Researcher: The target is a chemotaxis signal transduction protein from Alphaproteobacteria, possibly just one domain of it.

Target sequence: MIADNANDPIEALTFDLHGETFALEAGLVREVLDLLPETAVPGAPPFVGAVINFRGRVIPLVDLRVAFELDAPPPTIDSRIVVIEHPLDGEPTLIGLRADKVHEVTAIDRAVTEDAPRVGLKWRADFIRFLARRNGDVIVIPDLEQIFAARGQTAVVTPLHPSQS

Starting 65-residue minibinder: DRIEEFFERLRDIVFEILEEDDDDDGDDGDDDDEEFEERARRDTRTVMRIFRRFFDEELEEEEAA

Predicted starting complex, target first:
Amino acid sequence: MIADNANDPIEALTFDLHGETFALEAGLVREVLDLLPETAVPGAPPFVGAVINFRGRVIPLVDLRVAFELDAPPPTIDSRIVVIEHPLDGEPTLIGLRADKVHEVTAIDRAVTEDAPRVGLKWRADFIRFLARRNGDVIVIPDLEQIFAARGQTAVVTPLHPSQS
Amino acid sequence: DRIEEFFERLRDIVFEILEEDDDDDGDDGDDDDEEFEERARRDTRTVMRIFRRFFDEELEEEEAA
Repeated sequence: MIADNANDPIEALTFDLHGETFALEAGLVREVLDLLPETAVPGAPPFVGAVINFRGRVIPLVDLRVAFELDAPPPTIDSRIVVIEHPLDGEPTLIGLRADKVHEVTAIDRAVTEDAPRVGLKWRADFIRFLARRNGDVIVIPDLEQIFAARGQTAVVTPLHPSQS
Repeated sequence: DRIEEFFERLRDIVFEILEEDDDDDGDDGDDDDEEFEERARRDTRTVMRIFRRFFDEELEEEEAA
């Protein structure tokens, strides 16, 4: 029988955020869009500072650069929107992700991935599923579940210190 | 106050986007205003659910108390 699972490469869409290479499992991606008119929402958190019209539906435009504490300059001609579908509270939710540039779908070999270190990493380790290497370059695989589950926590602190009453 | 103003602004933005996309051109003559408002309310509620996860749940709780 077939046993092609845990060690198979991950097909992932690679893209840039502020000069760093990230990747998302291709199965999450519904569409990659060119620049679309976006509507800023005054007063919204920078992480979700705008909305877009995606096929007649208003969906949020999320900026992962904010989650990773990267600079977030205005979009350029290379900018894209990666539309994903991700469950929130058990409901499939369309979310637009801002990308500075989108590359291609490539295979990422899980056998040579590395866990994110707890110290020495310039990014939140709990927002990273793992790191991969490609030709000496590092690719960051973000943990979208952890990023979207955050409730204002920027560091891994046990919820309400262990002495919660 | 500030939370209510934000949600009213969001509702207006969603309404404007949907109005521009769905104009008067296709299905006039029925309960268009009512259906349009229901779509706008649905999309606003969906977007608000996402905003609240990233905005601050404590602000919502203070308003409710």

Where does the binder sit?

Modeller: Its two helices lie against a largely hydrophobic site comprising the target's loop around Val41 and Ala44, strands carrying Val58, Pro60 and Leu88, and a helix bearing Phe148. All structures and binding outcomes here are predictions, with no measured affinities behind them.

Researcher: I'm thinking about V47M in the binder's second helix, where valine rests on the target's Val58. Worth it?

Modeller: Probably, yes. A gain in binding is predicted. Met47 keeps the target's Val58 and reaches Ile59 and Pro60, so its longer, flexible side chain likely covers more of this nonpolar strand. It becomes the running best, on which the next design builds.

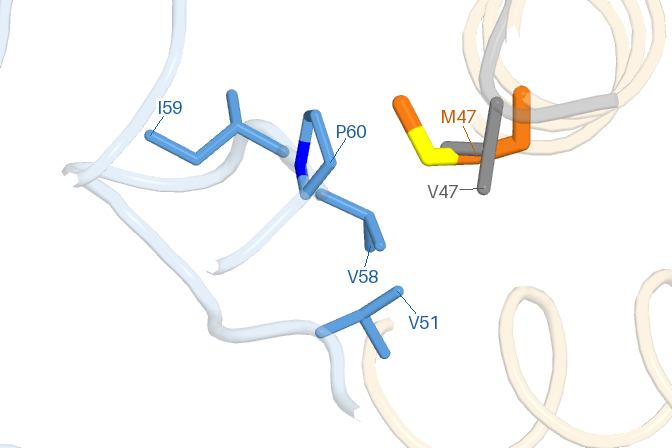
V47M beside the target's Val51, Val58, Ile59 and Pro60, with the old side chain gray, the new one orange and target residues blue. Throughout, dashed lines are the polar contacts of just the one model drawn; some don't hold up in repeat predictions, and the text doesn't count them.

Researcher: Further along that helix, Ile50 touches the target's Pro60 and Thr93, and Phe51 its Ala44, Val48 and Val51. Is I50L with F51Y worth pursuing?

Modeller: Yes, it is predicted to bind better, and both swaps carry forward. Leu50 meets the target's Pro60, Leu88 and Phe148, while Tyr51 lies against Ala44, Pro45 and Val48 and hydrogen-bonds to the Val48 backbone. Either a better-fitting branch or the added hydroxyl could explain the gain.

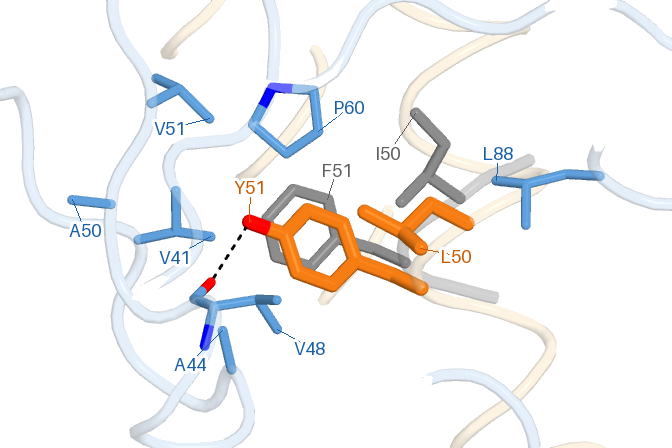
I50L and F51Y with the target's Ala44, Val48, Pro60 and Leu88.

Researcher: In the first helix, Arg9 touches the target's Pro42 and hydrogen-bonds to its backbone, while Asp21 grazes Asn53 and Gly56. Does R9I with D21N weaken binding?

Modeller: No, the prediction is stronger binding, and this becomes the running best. Ile9 keeps the target's Pro42 without the hydrogen bond, and Asn21 only brushes Asn53. A nonpolar side chain may suit the proline ring, but the swaps' contributions can't be separated.

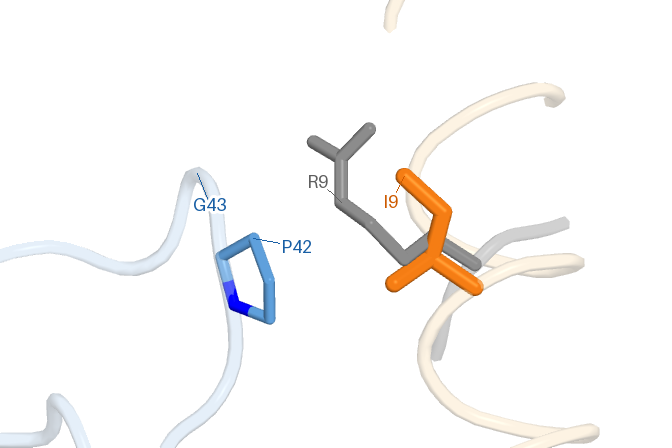
R9I near the target's Pro42 and Gly43.

Researcher: Predict how R2Y with L50I shifts affinity. Arg2 skims the target's Leu160, and Leu50 sits among Pro60, Leu88 and Phe148.

Modeller: Downward; predicted affinity drops sharply, so neither is kept. Tyr2 finds no lasting contact, and Ile50 trades the target's Phe148 for Thr93. Leucine's shape may fit better there, although Tyr2 could share the blame.

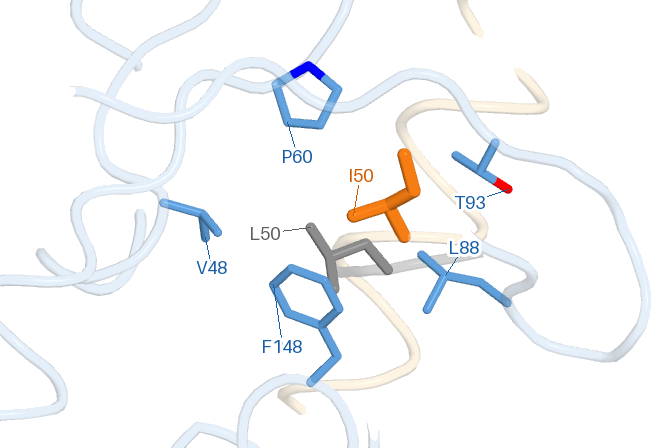
L50I amid the target's Pro60, Leu88, Thr93 and Phe148.

Researcher: What about D1S with V14A? Asp1 has no regular target contact, and Val14, in the first helix, leans on the target's Val58. Worth it?

Modeller: Probably, yes. Modelled binding improves, making this the running best. Ser1 stays free, Ala14 still touches the target's Val58, and the binder's Phe54 shifts from Ala150 to Arg151. Alanine's small size and liking for helices may help, but the contacts offer no clear explanation.

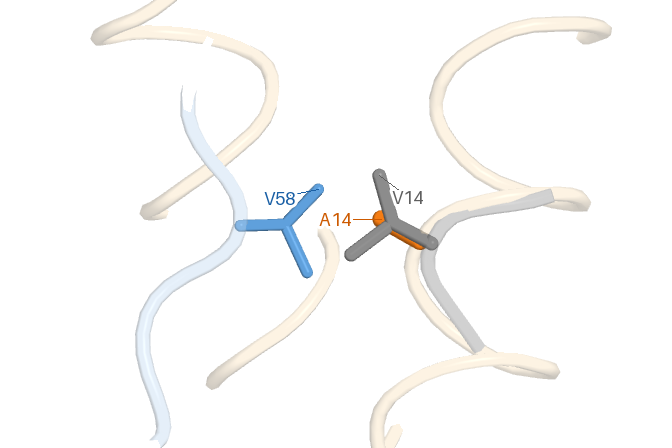
V14A next to the target's Val58.

Researcher: Met47 now spans the target's Val51, Val58, Ile59 and Pro60. Nearby Arg49 touches the target's Leu88 and Glu91 and hydrogen-bonds to Thr93. Is M47G with R49K worth pursuing?

Modeller: No, it is expected to bind far worse. Gly47 hardly reaches the target's Pro60, and Lys49 has only a salt bridge to Glu91. Glycine probably leaves a gap and loosens the helix, while lysine gives up arginine's other contacts.

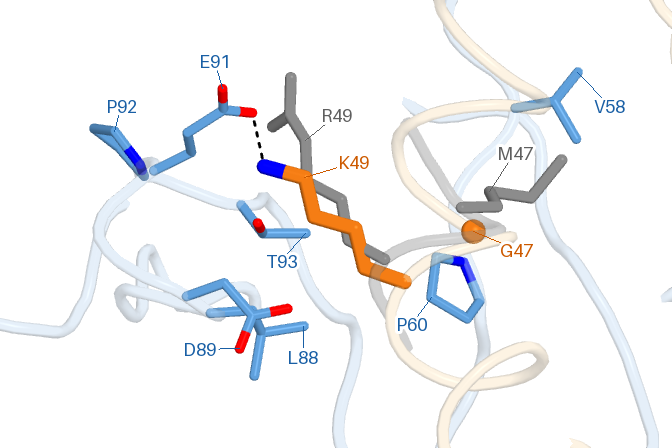
M47G and R49K near the target's Val58, Pro60, Glu91 and Thr93.

Researcher: Glu57, in the binder's tail, holds no consistent target contact. Does E57P weaken binding?

Modeller: No, predicted binding looks unaffected. Pro57 also stays clear, though the binder's Phe54 loses the target's Arg151. Proline is probably tolerated because it falls beyond the helix. The running best stands.

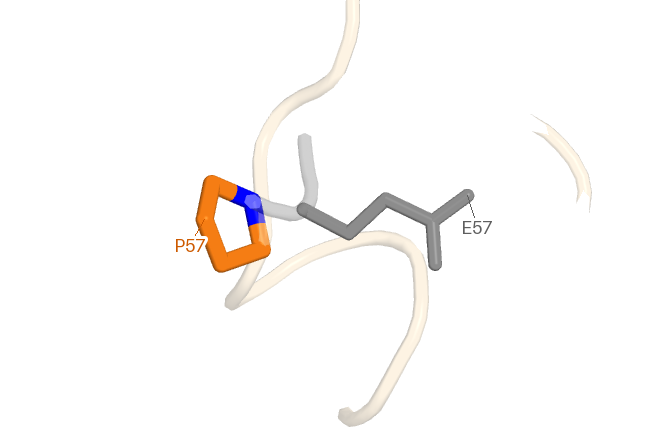
E57P, with no target residue close enough to draw.

Researcher: Which way does D33R with A64R move affinity? Asp33 in the second helix and Ala64 in the tail both lack stable target contacts.

Modeller: Neither direction; predicted affinity stays about level, and the swaps aren't kept. Neither arginine engages the target, so the added charge likely has little to act on.

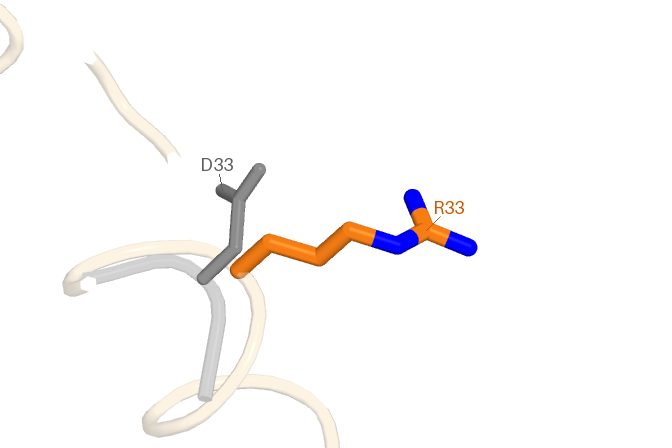
D33R, with no target residue within drawing range.

Researcher: I'm considering I17T. This first-helix isoleucine nestles against the target's Thr39, Asn53 and Val58. Worth it?

Modeller: Probably not; binding is predicted to fall steeply, and no reliable bound arrangement emerges. Threonine is shorter and more polar, so it probably can't supply the packing that holds this helix down.

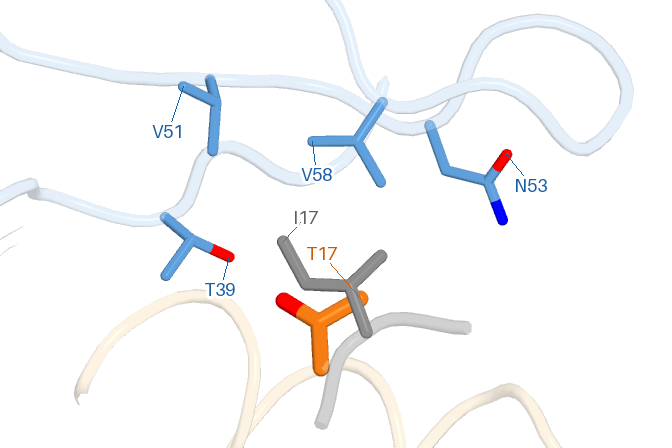
I17T laid onto the earlier design's pose, beside the target's Thr39, Val51, Asn53 and Val58.

Researcher: Is D43M with Y51F worth pursuing? Asp43, in the second helix, touches the target's Arg57 and Val58 and hydrogen-bonds to the Val58 backbone. Tyr51 now lies among the target's Ala44, Pro45, Val48, Val51 and Pro60, bonding to the Val48 and Ala50 backbones.

Modeller: No, modelled binding is much worse, and the binder's placement becomes uncertain. Both swaps remove groups that hydrogen-bond to the target's backbone, a plausible cause. Earlier designs dock with Phe51, so losing its hydroxyl may not be the whole explanation.

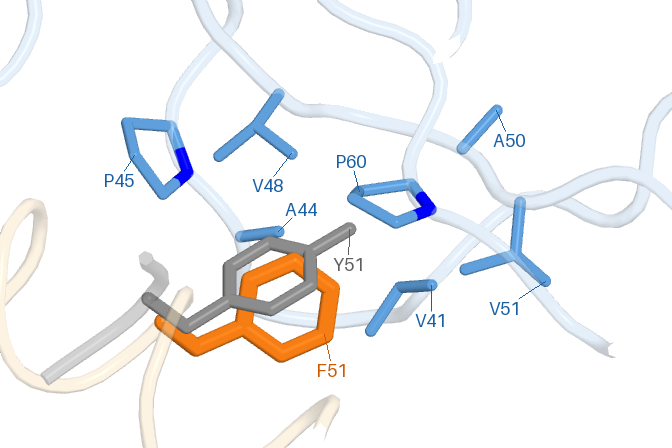
Y51F with the target's Ala44, Pro45, Val48, Ala50 and Val51.

Researcher: Ala14 touches the target's Val58, and Phe54, ending the second helix, rests against Pro45, Phe47 and Arg151. Does A14M with F54Q weaken binding?

Modeller: Yes, greatly, in the prediction. Met14 keeps the target's Val58, while Gln54 loses Arg151. The binder's Asn21 gains hydrogen bonds, but its Arg39 and Asp43 lose theirs to the target's backbone. Methionine may crowd the strand, and glutamine may replace the ring poorly.

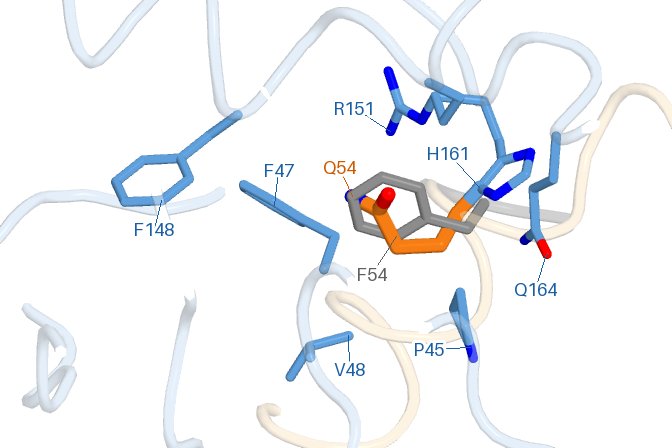
F54Q near the target's Pro45, Phe47, Phe148 and Arg151.

Researcher: Predict the direction for R49H with R53W. Arg49 contacts the target's Leu88, Glu91 and Thr93. Arg53, a turn later, touches the target's Leu88, salt-bridges to Asp89 and shares a backbone hydrogen bond with Gly152.

Modeller: Downward; a large drop is predicted. His49 touches the target's Leu88 and Asp89, Trp53 moves to Ala149 and Arg151, and the binder's Tyr51 loses Ala44 and Pro60. Removing both positive charges beside an acidic loop may hurt, as may tryptophan's bulk.

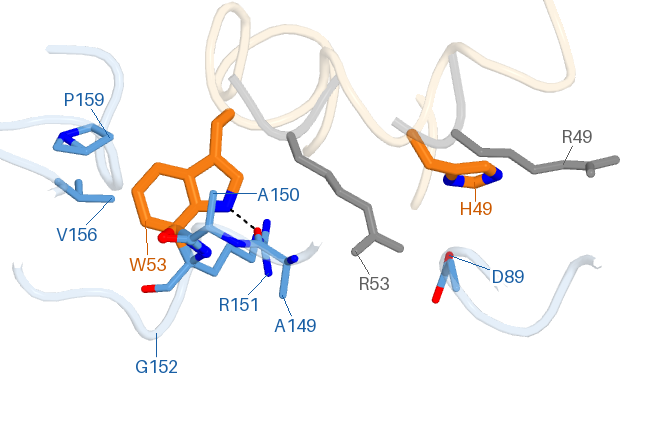
R49H and R53W near the target's Asp89, Ala149, Arg151 and Gly152.

Researcher: How about F6Y with F54M? Phe6, in the first helix, covers the target's Val41, Gly43 and Ala44, and Phe54 meets Pro45, Phe47 and Arg151. Worth it?

Modeller: Probably not; computed binding falls. Tyr6 hydrogen-bonds to the target's Gly43 and Ala44 backbones but leaves Val41, and Met54 retains only Pro45. The new bonds apparently don't repay the lost packing.

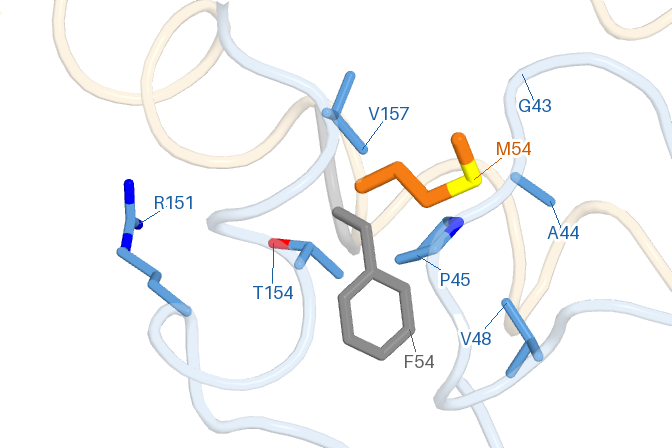
F54M near the target's Ala44, Pro45, Val48 and Arg151.

Researcher: Asn21 just brushes the target's Asn53, as the second helix's Thr46 does Thr93. Is N21A with T46S worth pursuing?

Modeller: Not for binding, which is predicted to stay about the same. Ala21 still skims the target's Asn53, and Ser46 grazes Arg57 and Thr93. Such marginal contacts probably contribute little. The running best stays.

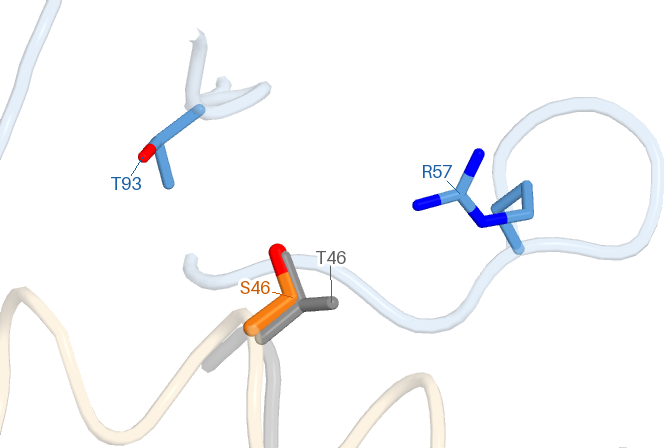
T46S beside the target's Arg57 and Thr93.

Researcher: Does Y51D with D56H weaken binding? Tyr51 packs and hydrogen-bonds around the target's Val48, while the tail's Asp56 has no regular partner.

Modeller: Yes, the predicted loss is large, with no trustworthy pose. Replacing a ring with a short, charged side chain in a nonpolar hollow is the likelier cause, though His56 comes with it.

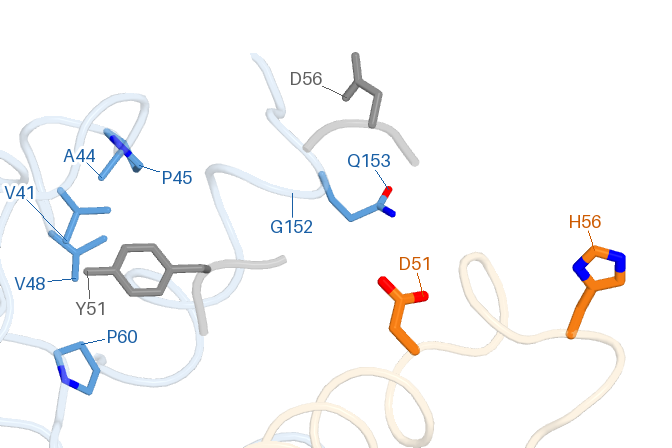
Y51D and D56H laid onto the earlier design's pose, near the target's Ala44, Val48, Pro60 and Gly152.

Researcher: Which way does F6S with R49Q shift affinity? Phe6 covers the target's loop at Val41, Gly43 and Ala44, and Arg49 meets Leu88, Glu91 and Thr93.

Modeller: Downward; expected affinity falls a long way, and the binder finds no convincing position. Serine lacks the ring and glutamine the charge, so each helix may lose a hold.

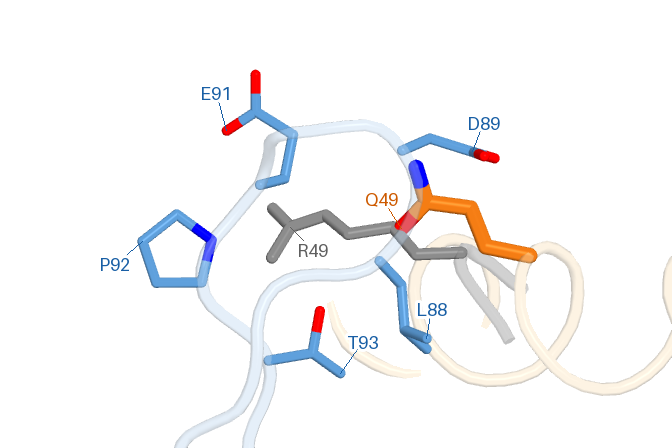
R49Q with the target's Leu88, Asp89, Glu91 and Thr93.

Researcher: I'm thinking about R39Q with R53L. Arg39, in the second helix, hydrogen-bonds to the target's Gly56 backbone, and Arg53 contacts Leu88, Asp89 and Gly152. Worth it?

Modeller: Not for binding; no real change is expected, so the running best holds. Gln39 only skims the target's Gly56 and Arg57, and Leu53 grazes Phe148. Both arginines seem dispensable, perhaps because water competes for their exposed bonds. That points to His49 or tryptophan's bulk in the earlier R49H and R53W design.

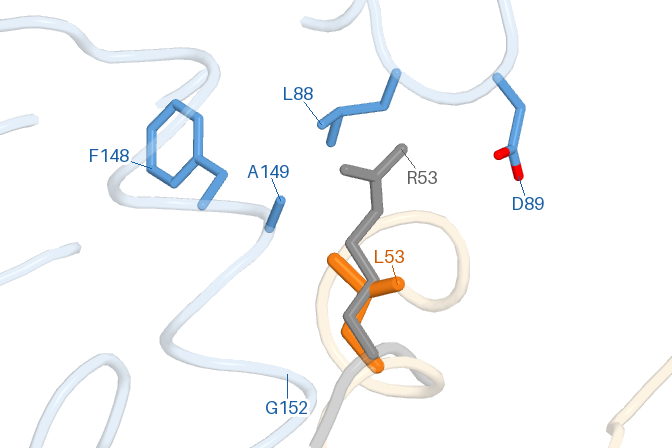
R53L near the target's Leu88, Asp89, Phe148 and Gly152.

Researcher: Is F54E alone worth pursuing, with Phe54 against the target's Pro45, Phe47 and Arg151?

Modeller: No, it is predicted to bind worse. Glu54 keeps only the target's Pro45 and makes no salt bridge with Arg151, while the binder's Arg53 loses Leu88. As with glutamine and methionine, contacts shrink, suggesting that this spot suits an aromatic ring.

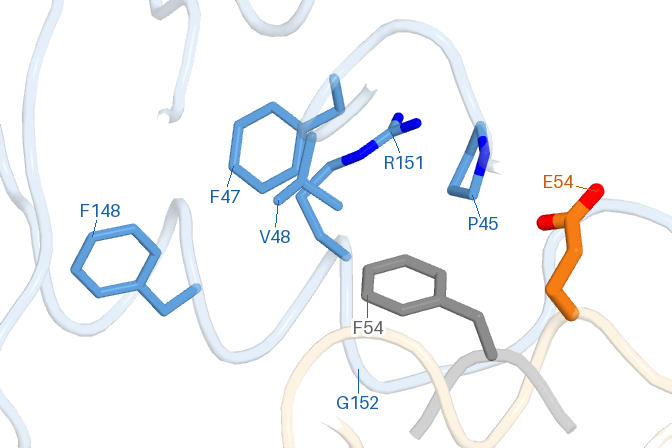
F54E among the target's Pro45, Phe47, Phe148 and Arg151.

Researcher: Which design comes out best overall?

Modeller: The one carrying D1S, R9I, V14A, D21N, V47M, I50L and F51Y. It is predicted to bind far better than the start, with a confidently modelled interface.

Final sequence: SRIEEFFEILRDIAFEILEENDDDDGDDGDDDDEEFEERARRDTRTMMRLYRRFFDEELEEEEAA

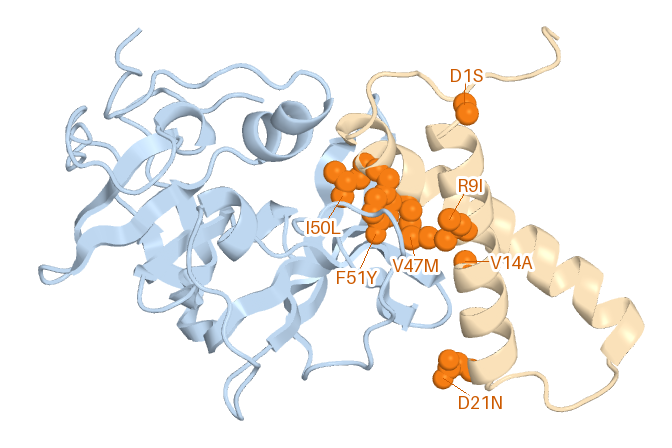
The final complex, with the target pale blue, the binder pale orange and side chains that differ from the start as orange spheres.

Researcher: What does this target want from a binder?

Modeller: The predictions favor broad nonpolar packing with a few backbone hydrogen bonds. The clearest evidence, from single swaps, supports the binder's hydrophobic Ile17 and long Met47 by the target's Val58, and aromatic Phe54 by its Pro45 and Phe47.

Paired swaps more tentatively favor the binder's Phe6 and Ile9 against the target's loop around Pro42, a small residue at 14, and Leu50 reaching the target's Phe148. They also support Asp43 and Tyr51 bonding to the target's backbone, and Arg49 beside its acidic loop.

The binder's positions 21, 33, 39, 46, 57 and 64 look tolerant, and 53 accepts leucine. The predictions argue against shrinking the main hydrophobic side chains, making them polar or charged, or trading their packing for extra hydrogen bonds.